# Editing a nanobody against a Psychromonas PilZ domain-containing protein

The target was a PilZ domain-containing protein from Psychromonas: MKDKREFPPIHPIGYCILSREGATDLETWQSNILEITAQGASIQCPDNWPGIQNDNVRMTLILEGEDIELKLSGIIMHQQPGVLGINFLSLNLDSAAHLQRVIELDIAKKIKNNESINA

The starting nanobody, numbered sequentially along its chain, was: QVQLQESGGGLVQAGGSLRLSCAASGRTFRIQVVGWFRQAPGKEREFVAAIFWKSSNSYDADSVKGRFAISRDNAKNTVYLQMNSLKPEDTAVYYCAAKVKNSISSNSEKYDYWGQGTQVTVSS

Modelled complex:
């Protein structure tokens, strides 16, 4: 599948609800979102996070004061002090369109704010 | 350090509703998650629902999804469990639990503080 367009990373106000696939108990963490791209996200690493690279995760991204909720699946790509980097595994059509819309709206807000400042 | 007190239990007919309350006192600033567990006679304690103390995000067990709703009032240091469309299999002692780590877990061993429980009995 081909996507000719790459969006710049966005830094929305929001948090991620994160759980591991295949865990025997329900466990779900809440952490701040650091960055979102079309292909993945980085989040603040939760305290005592037990996952490792290549773990499958489910995540809910809650943006703009809970007005926007994205449910996604992903893979842990890297773990650095304080940061989890996650690639999205596959997006259903609704989630992919919603993610693209959120990115486009954030970009449009930045352009509008710059226009107001320059006026 | 944290004390939890449940209230609101009782006897109700099937299809009815109850609202449970869990009031927290003591060093409540330590609490990150509050949840409800239940234990029927002869069964293991099971997860019902939990909520992050500082957000509106919550998680419900599949067996109660759509029927129970957890909520919080941090000004009163209280968490509520609204139980609707009650069934006889909801009969149990309901326990409030709190944890200091910021994750919701269905494993009761992960919770640091417990109330004494309140009985809910659903008659058919």
């Amino acid at each position: 599948m081909k996507d000719k367009r790459e969006f710049p990373p966005i830094h929305p106000i929001g948090y991620c609800i994160l759980s591991r696939e295949g865990a025997t108990d329900l466990e779900t963490w809440q952490s701040n979102i650091l960055e979102i791209t079309a292909q993945g996200a980085s989040i603040q690493c939760p305290d005592n996070w037990p996952g490792i690279q290549n773990d499958n995760v489910r995540m809910t991204l809650i943006l703009e004061g809970e007005d926007i909720e994205l449910k996604l699946s992903g893979i842990i790509m890297h773990q650095q002090p304080g940061v989890l980097g996650i690639n999205f595994l596959s997006l259903n059509l609704d989630s992919a369109a919603h993610l693209q819309r959120v990115i486009e709206l954030d970009i449009a807000k930045k352009i509008k704010n710059n226009e107001s400042i320059n006026a | 350090q944290v004390q939890l007190q449940e209230s609101g239990g009782g006897l109700v007919q099937a299809g009815g509703s109850l609202r449970l309350s869990c009031a927290a006192s003591g060093r409540t600033f330590r609490i990150q998650v509050v949840g409800w567990f239940r234990q029927a006679p002869g069964k293991e304690r099971e997860f019902v629902a939990a909520i992050f103390w500082k957000s509106s995000n919550s998680y419900d067990a599949d067996s109660v999804k759509g029927r129970f709703a957890i909520s919080r009032d941090n000004a009163k240091n209280t968490v509520y469990l609204q139980m609707n469309s009650l069934k006889p299999e909801d009969t149990a002692v309901y326990y409030c639990a709190a944890k200091v780590k910021n994750s919701i877990s269905s494993n009761s061993e992960k919770y640091d503080y417990w109330g004494q429980g309140t009985q809910v009995t659903v008659s058919s």

All structures and outcomes here are a model's predictions, plausible but never measured.

Round 1. Owing to S103H, the modelled complex strengthened. The starting binder had no reliable placement, whereas His103 in CDR3 hydrogen-bonded to the target's Glu27 and rested against Glu27 and Trp29. Histidine offers both a hydrogen-bond donor and a flat ring, which probably suited this acidic and aromatic pair. This design became the template for further edits.

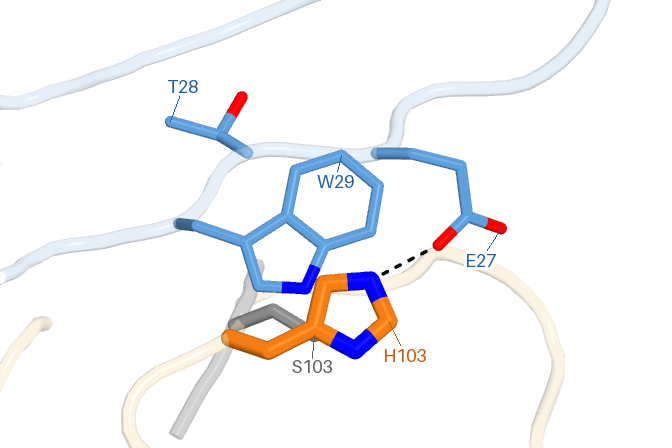
S103H is shown with the old side chain gray, the new one orange, and target Glu27, Thr28 and Trp29 blue. Dashes in these pictures mark polar contacts in a single prediction; the text goes by what most predictions agree on, which may be fewer bonds.

Round 2. When I104V was introduced into the template, predicted binding held steady. Both residues at this CDR3 position touched target Leu26 and made a backbone-to-backbone hydrogen bond with target Thr28, so isoleucine's extra carbon seemed dispensable. The template kept Ile104.

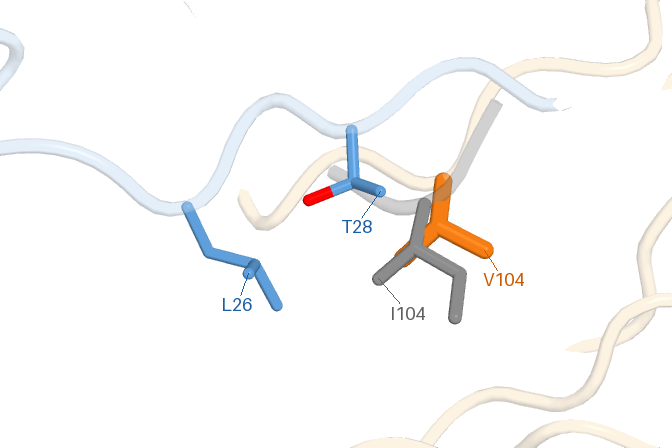
I104V is shown beside target Leu26 and Thr28.

Round 3. Making S56R/Y59G/S105D sent predicted binding far down, and the binder could no longer be placed reliably. In CDR2, Ser56 had made no lasting contact, but Tyr59 had lain against target Leu26 and Thr28. In CDR3, Ser105 had hydrogen-bonded to target Glu27. Removing the ring or putting an acid beside Glu27 could each have hurt, and the edits were dropped together.

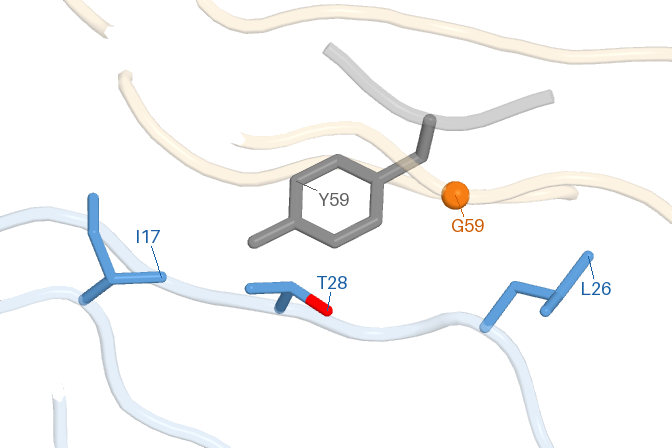
Y59G is shown with target Ile17, Leu26 and Thr28.

Round 4. Predicted binding with S105L worsened sharply, leaving no dependable pose. Leucine lacks the hydroxyl that suited Ser105 to bonding with target Glu27, and it probably put nonpolar bulk beside that charge. Ser105 stayed.

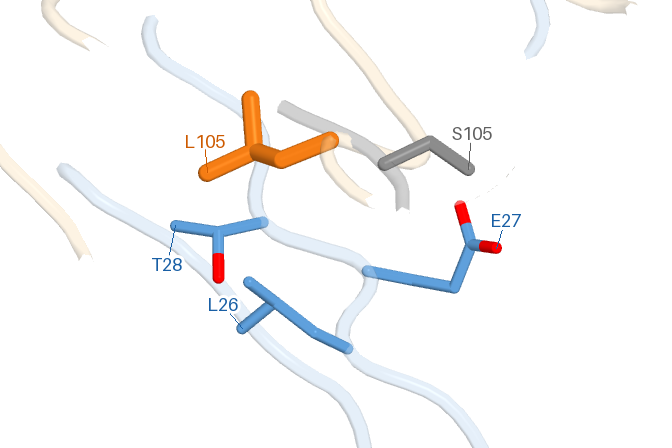
S105L is laid onto the template's pose near target Leu26, Glu27 and Thr28.

Round 5. Due to F52Y, the computed interaction was greatly reinforced. Phe52 in CDR2 had touched target Ile17, Thr28, Trp29 and Gln30. Tyr52 still leaned on Ile17 and Gln30, but now hydrogen-bonded to Thr28 and to the backbone of Thr28 and Trp29. The added hydroxyl apparently satisfied polar groups that a bare ring could only cover. This variant became the template.

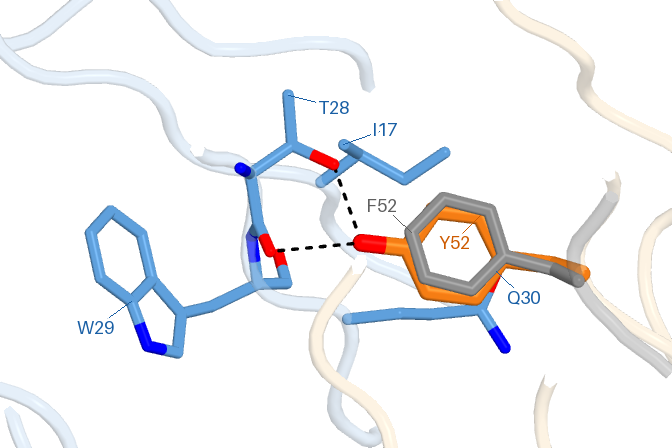
F52Y is shown among target Ile17, Thr28, Trp29 and Gln30.

Round 6. With S55T, the binder's predicted hold was essentially unchanged. Thr55 in CDR2 preserved serine's contact with target Tyr15 and hydrogen bond to target Gln30, while adding packing against Gln30. Elsewhere, binder Asn57 gained a hydrogen bond to target Glu69, and binder Tyr59 reached target Ile17. These extra contacts brought no clear benefit, and the edit was set aside.

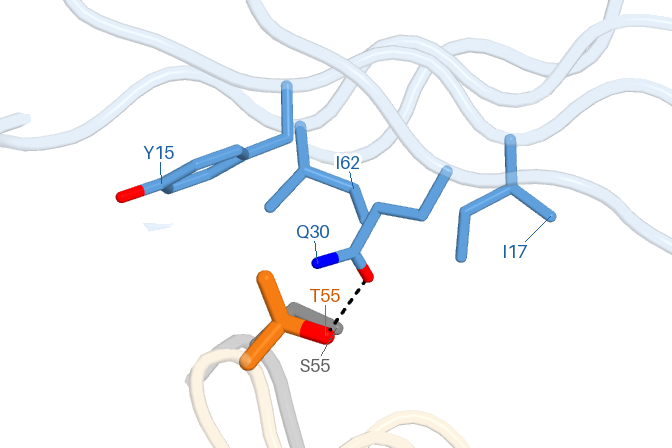
S55T is shown with target Tyr15, Ile17, Gln30 and Ile62.

Round 7. Owing to S106I, the modelled complex weakened severely and its arrangement became uncertain. Ser106 in CDR3 had paired its backbone with that of target Leu26. Isoleucine could make the same bond in principle, but its branched bulk may have prevented a close approach. The template kept Ser106.

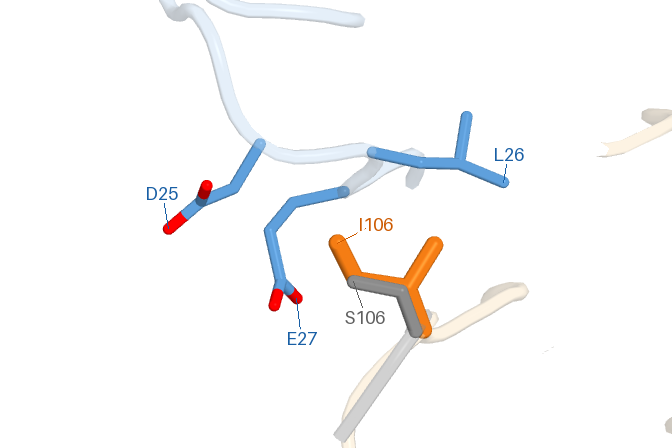
S106I is laid onto the template's pose near target Asp25, Leu26 and Glu27.

Round 8. When N102D was introduced, predicted binding declined steeply and no trustworthy pose remained. Asn102 in CDR3 had rested on target Gln30, with their backbones hydrogen-bonded. Aspartate has nearly the same shape, which suggested that its negative charge was the problem. The edit was discarded.

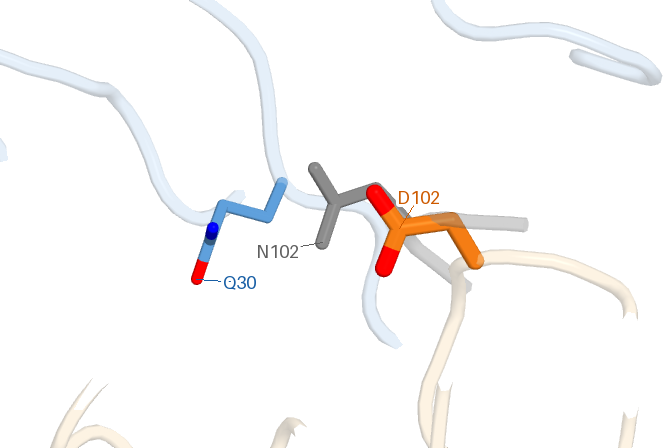
N102D is shown beside target Gln30.

Round 9. Making S105Y brought predicted binding down. Tyr105 lay against target Glu27 without serine's hydrogen bond. Binder His103 gained packing on Glu27, but binder Ser106 lost its backbone bond to target Leu26, suggesting that the large ring displaced this stretch of CDR3. Ser105 was retained.

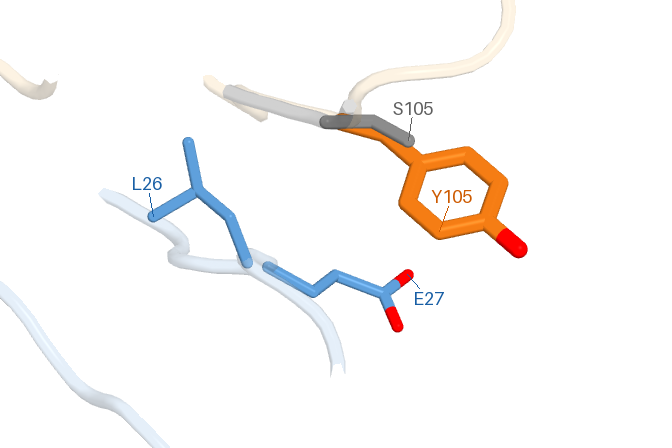
S105Y is shown with target Leu26 and Glu27.

Round 10. Predicted binding with Y52R/H103F/S106T worsened greatly, and the binder's placement became unreliable. The edits removed the tyrosine that had bonded to target Thr28 and Trp29, took away the histidine's donor to target Glu27, and added a branch where the binder's backbone met target Leu26. Their effects could not be separated, and none was kept.

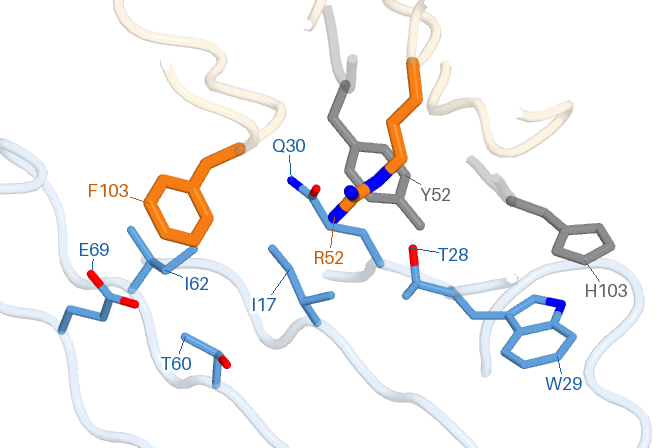
Y52R/H103F is shown with target residues including Ile17, Thr28, Trp29 and Gln30.

Round 11. After N102L, the computed interaction was largely undisturbed. Leu102 kept both the backbone bond and the packing with target Gln30, while binder Asn57 gained a hydrogen bond to target Tyr15. The amide at position 102 thus appeared unnecessary, supporting charge as the difficulty with aspartate. The template kept Asn102.

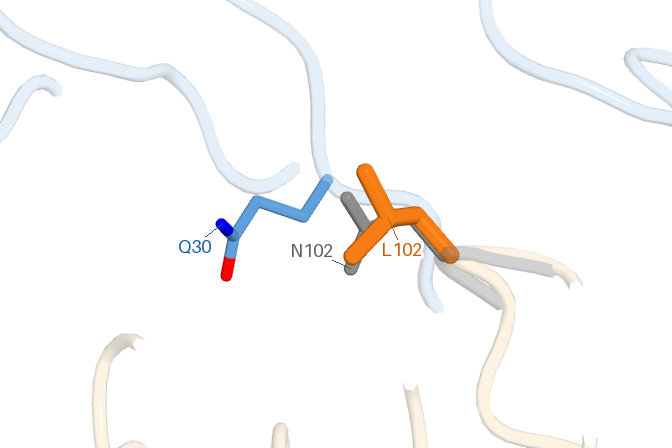
N102L is shown beside target Gln30.

Round 12. With S55T/K101S/I104V, the binder's predicted hold tightened. In CDR3, Lys101 had touched target Asp47, whereas Ser101 hydrogen-bonded to target Asn48. Thr55 again added packing on target Gln30, and Val104 preserved isoleucine's contacts. Binder Asn57 gained a hydrogen bond to target Tyr15, while binder Tyr52 lost touch with target Ile17. S55T and I104V had each been neutral, which pointed to K101S or a combined effect, but K101S was never tried alone. All three entered the template.

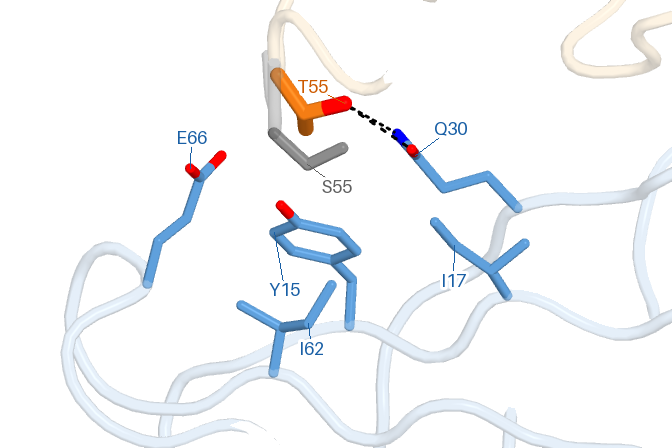
S55T is shown with target Tyr15, Ile17, Gln30, Ile62 and Glu66.

Round 13. Owing to V104P/S105K/S106R, the modelled complex weakened drastically, with no credible pose. This CDR3 stretch had hydrogen-bonded to target Leu26, Glu27 and Thr28. Proline lacks a backbone NH and may have disrupted the pairing, while the long, positive side chains may have fitted poorly despite the nearby acid. The template stayed as it was.

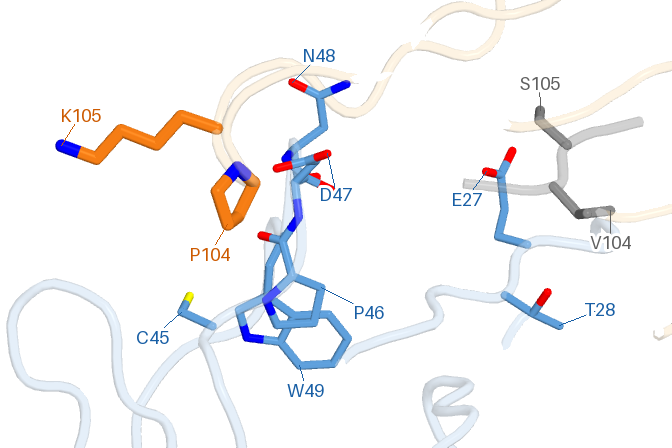
V104P/S105K is laid onto the template's pose near target Glu27, Thr28, Asp47 and Asn48.

Round 14. When Y52K/T55D/V104T was introduced, predicted binding declined sharply and the pose became uncertain. The binder lost its ring beside target Thr28, gained a charge near target Tyr15 and Gln30, and offered a hydroxyl to the target's nonpolar Leu26. Any of these might have contributed, and all were dropped.

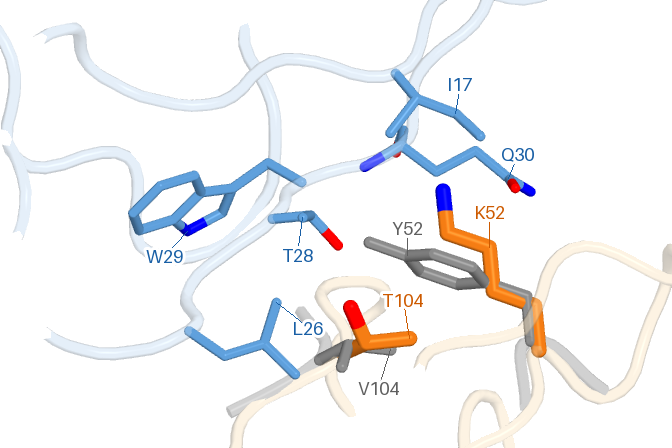
Y52K/V104T is laid onto the template's pose near target Leu26, Thr28, Trp29 and Gln30.

Round 15. Making Y59D/V104Y/S105H sent predicted binding far down, leaving no convincing placement. Binder Tyr59 and Val104 had both touched target Leu26, where a charge or extra bulk could be unwelcome. Histidine also replaced the small serine that had bonded to target Glu27. No single cause could be assigned, and the edits were discarded.

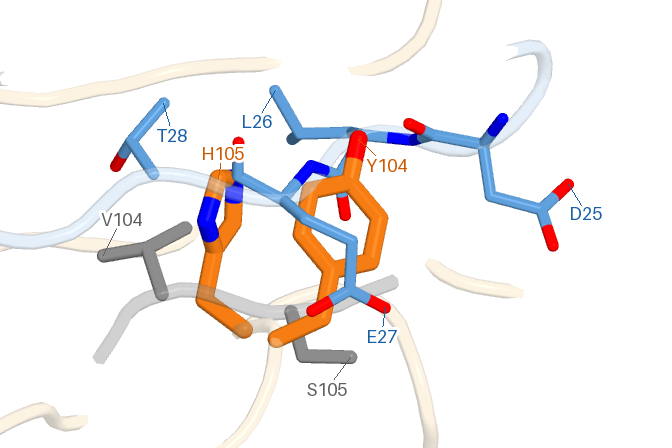
V104Y/S105H is laid onto the template's pose near target Asp25, Leu26, Glu27 and Thr28.

Round 16. Predicted binding with Y52R worsened greatly, and no reliable pose emerged. Arginine can donate hydrogen bonds, but its flexible, charged chain probably could not reproduce tyrosine's fit against target Thr28, Trp29 and Gln30. This edit alone might therefore have been enough to cause the decline in round 10. Tyr52 stayed.

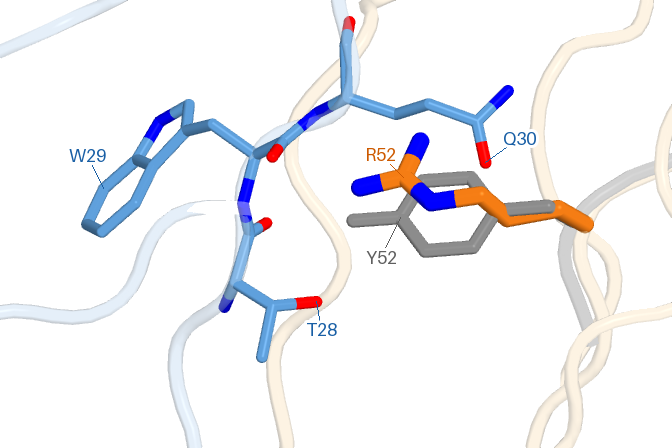
Y52R is laid onto the template's pose near target Thr28, Trp29 and Gln30.

The best design was the template from round 12, carrying F52Y/S55T/K101S/S103H/I104V. It was predicted to bind far better than the start, with moderate confidence in its interface.

Its sequence was: QVQLQESGGGLVQAGGSLRLSCAASGRTFRIQVVGWFRQAPGKEREFVAAIYWKTSNSYDADSVKGRFAISRDNAKNTVYLQMNSLKPEDTAVYYCAAKVSNHVSSNSEKYDYWGQGTQVTVSS

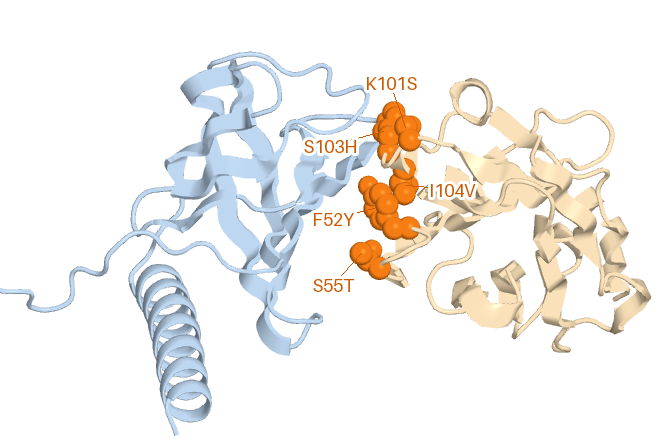
The whole final complex is shown with the target pale blue, the binder pale orange, and side chains that differ from the start as orange spheres.

The predictions favored a binder whose CDR3 ran along the target from Leu26 to Gln30, pairing backbones through binder positions 102, 104 and 106. Position 102 accepted asparagine or leucine, and 104 accepted isoleucine or valine. Binder His103 and Ser105 supplied hydrogen bonds to target Glu27, with the histidine ring also meeting target Trp29.

In CDR2, the predictions strongly favored tyrosine at 52, combining a ring with a hydroxyl that could reach the target's backbone. Binder Tyr59 and framework Phe47 covered target Leu26. The binder's small polar Thr55, Asn57 and Ser101 bonded to target Gln30, Tyr15 and Asn48 respectively, though no individual benefit was established. The single edits to avoid were arginine at 52, aspartate at 102, leucine or tyrosine at 105, and isoleucine at 106; at those last two positions, serine fared best.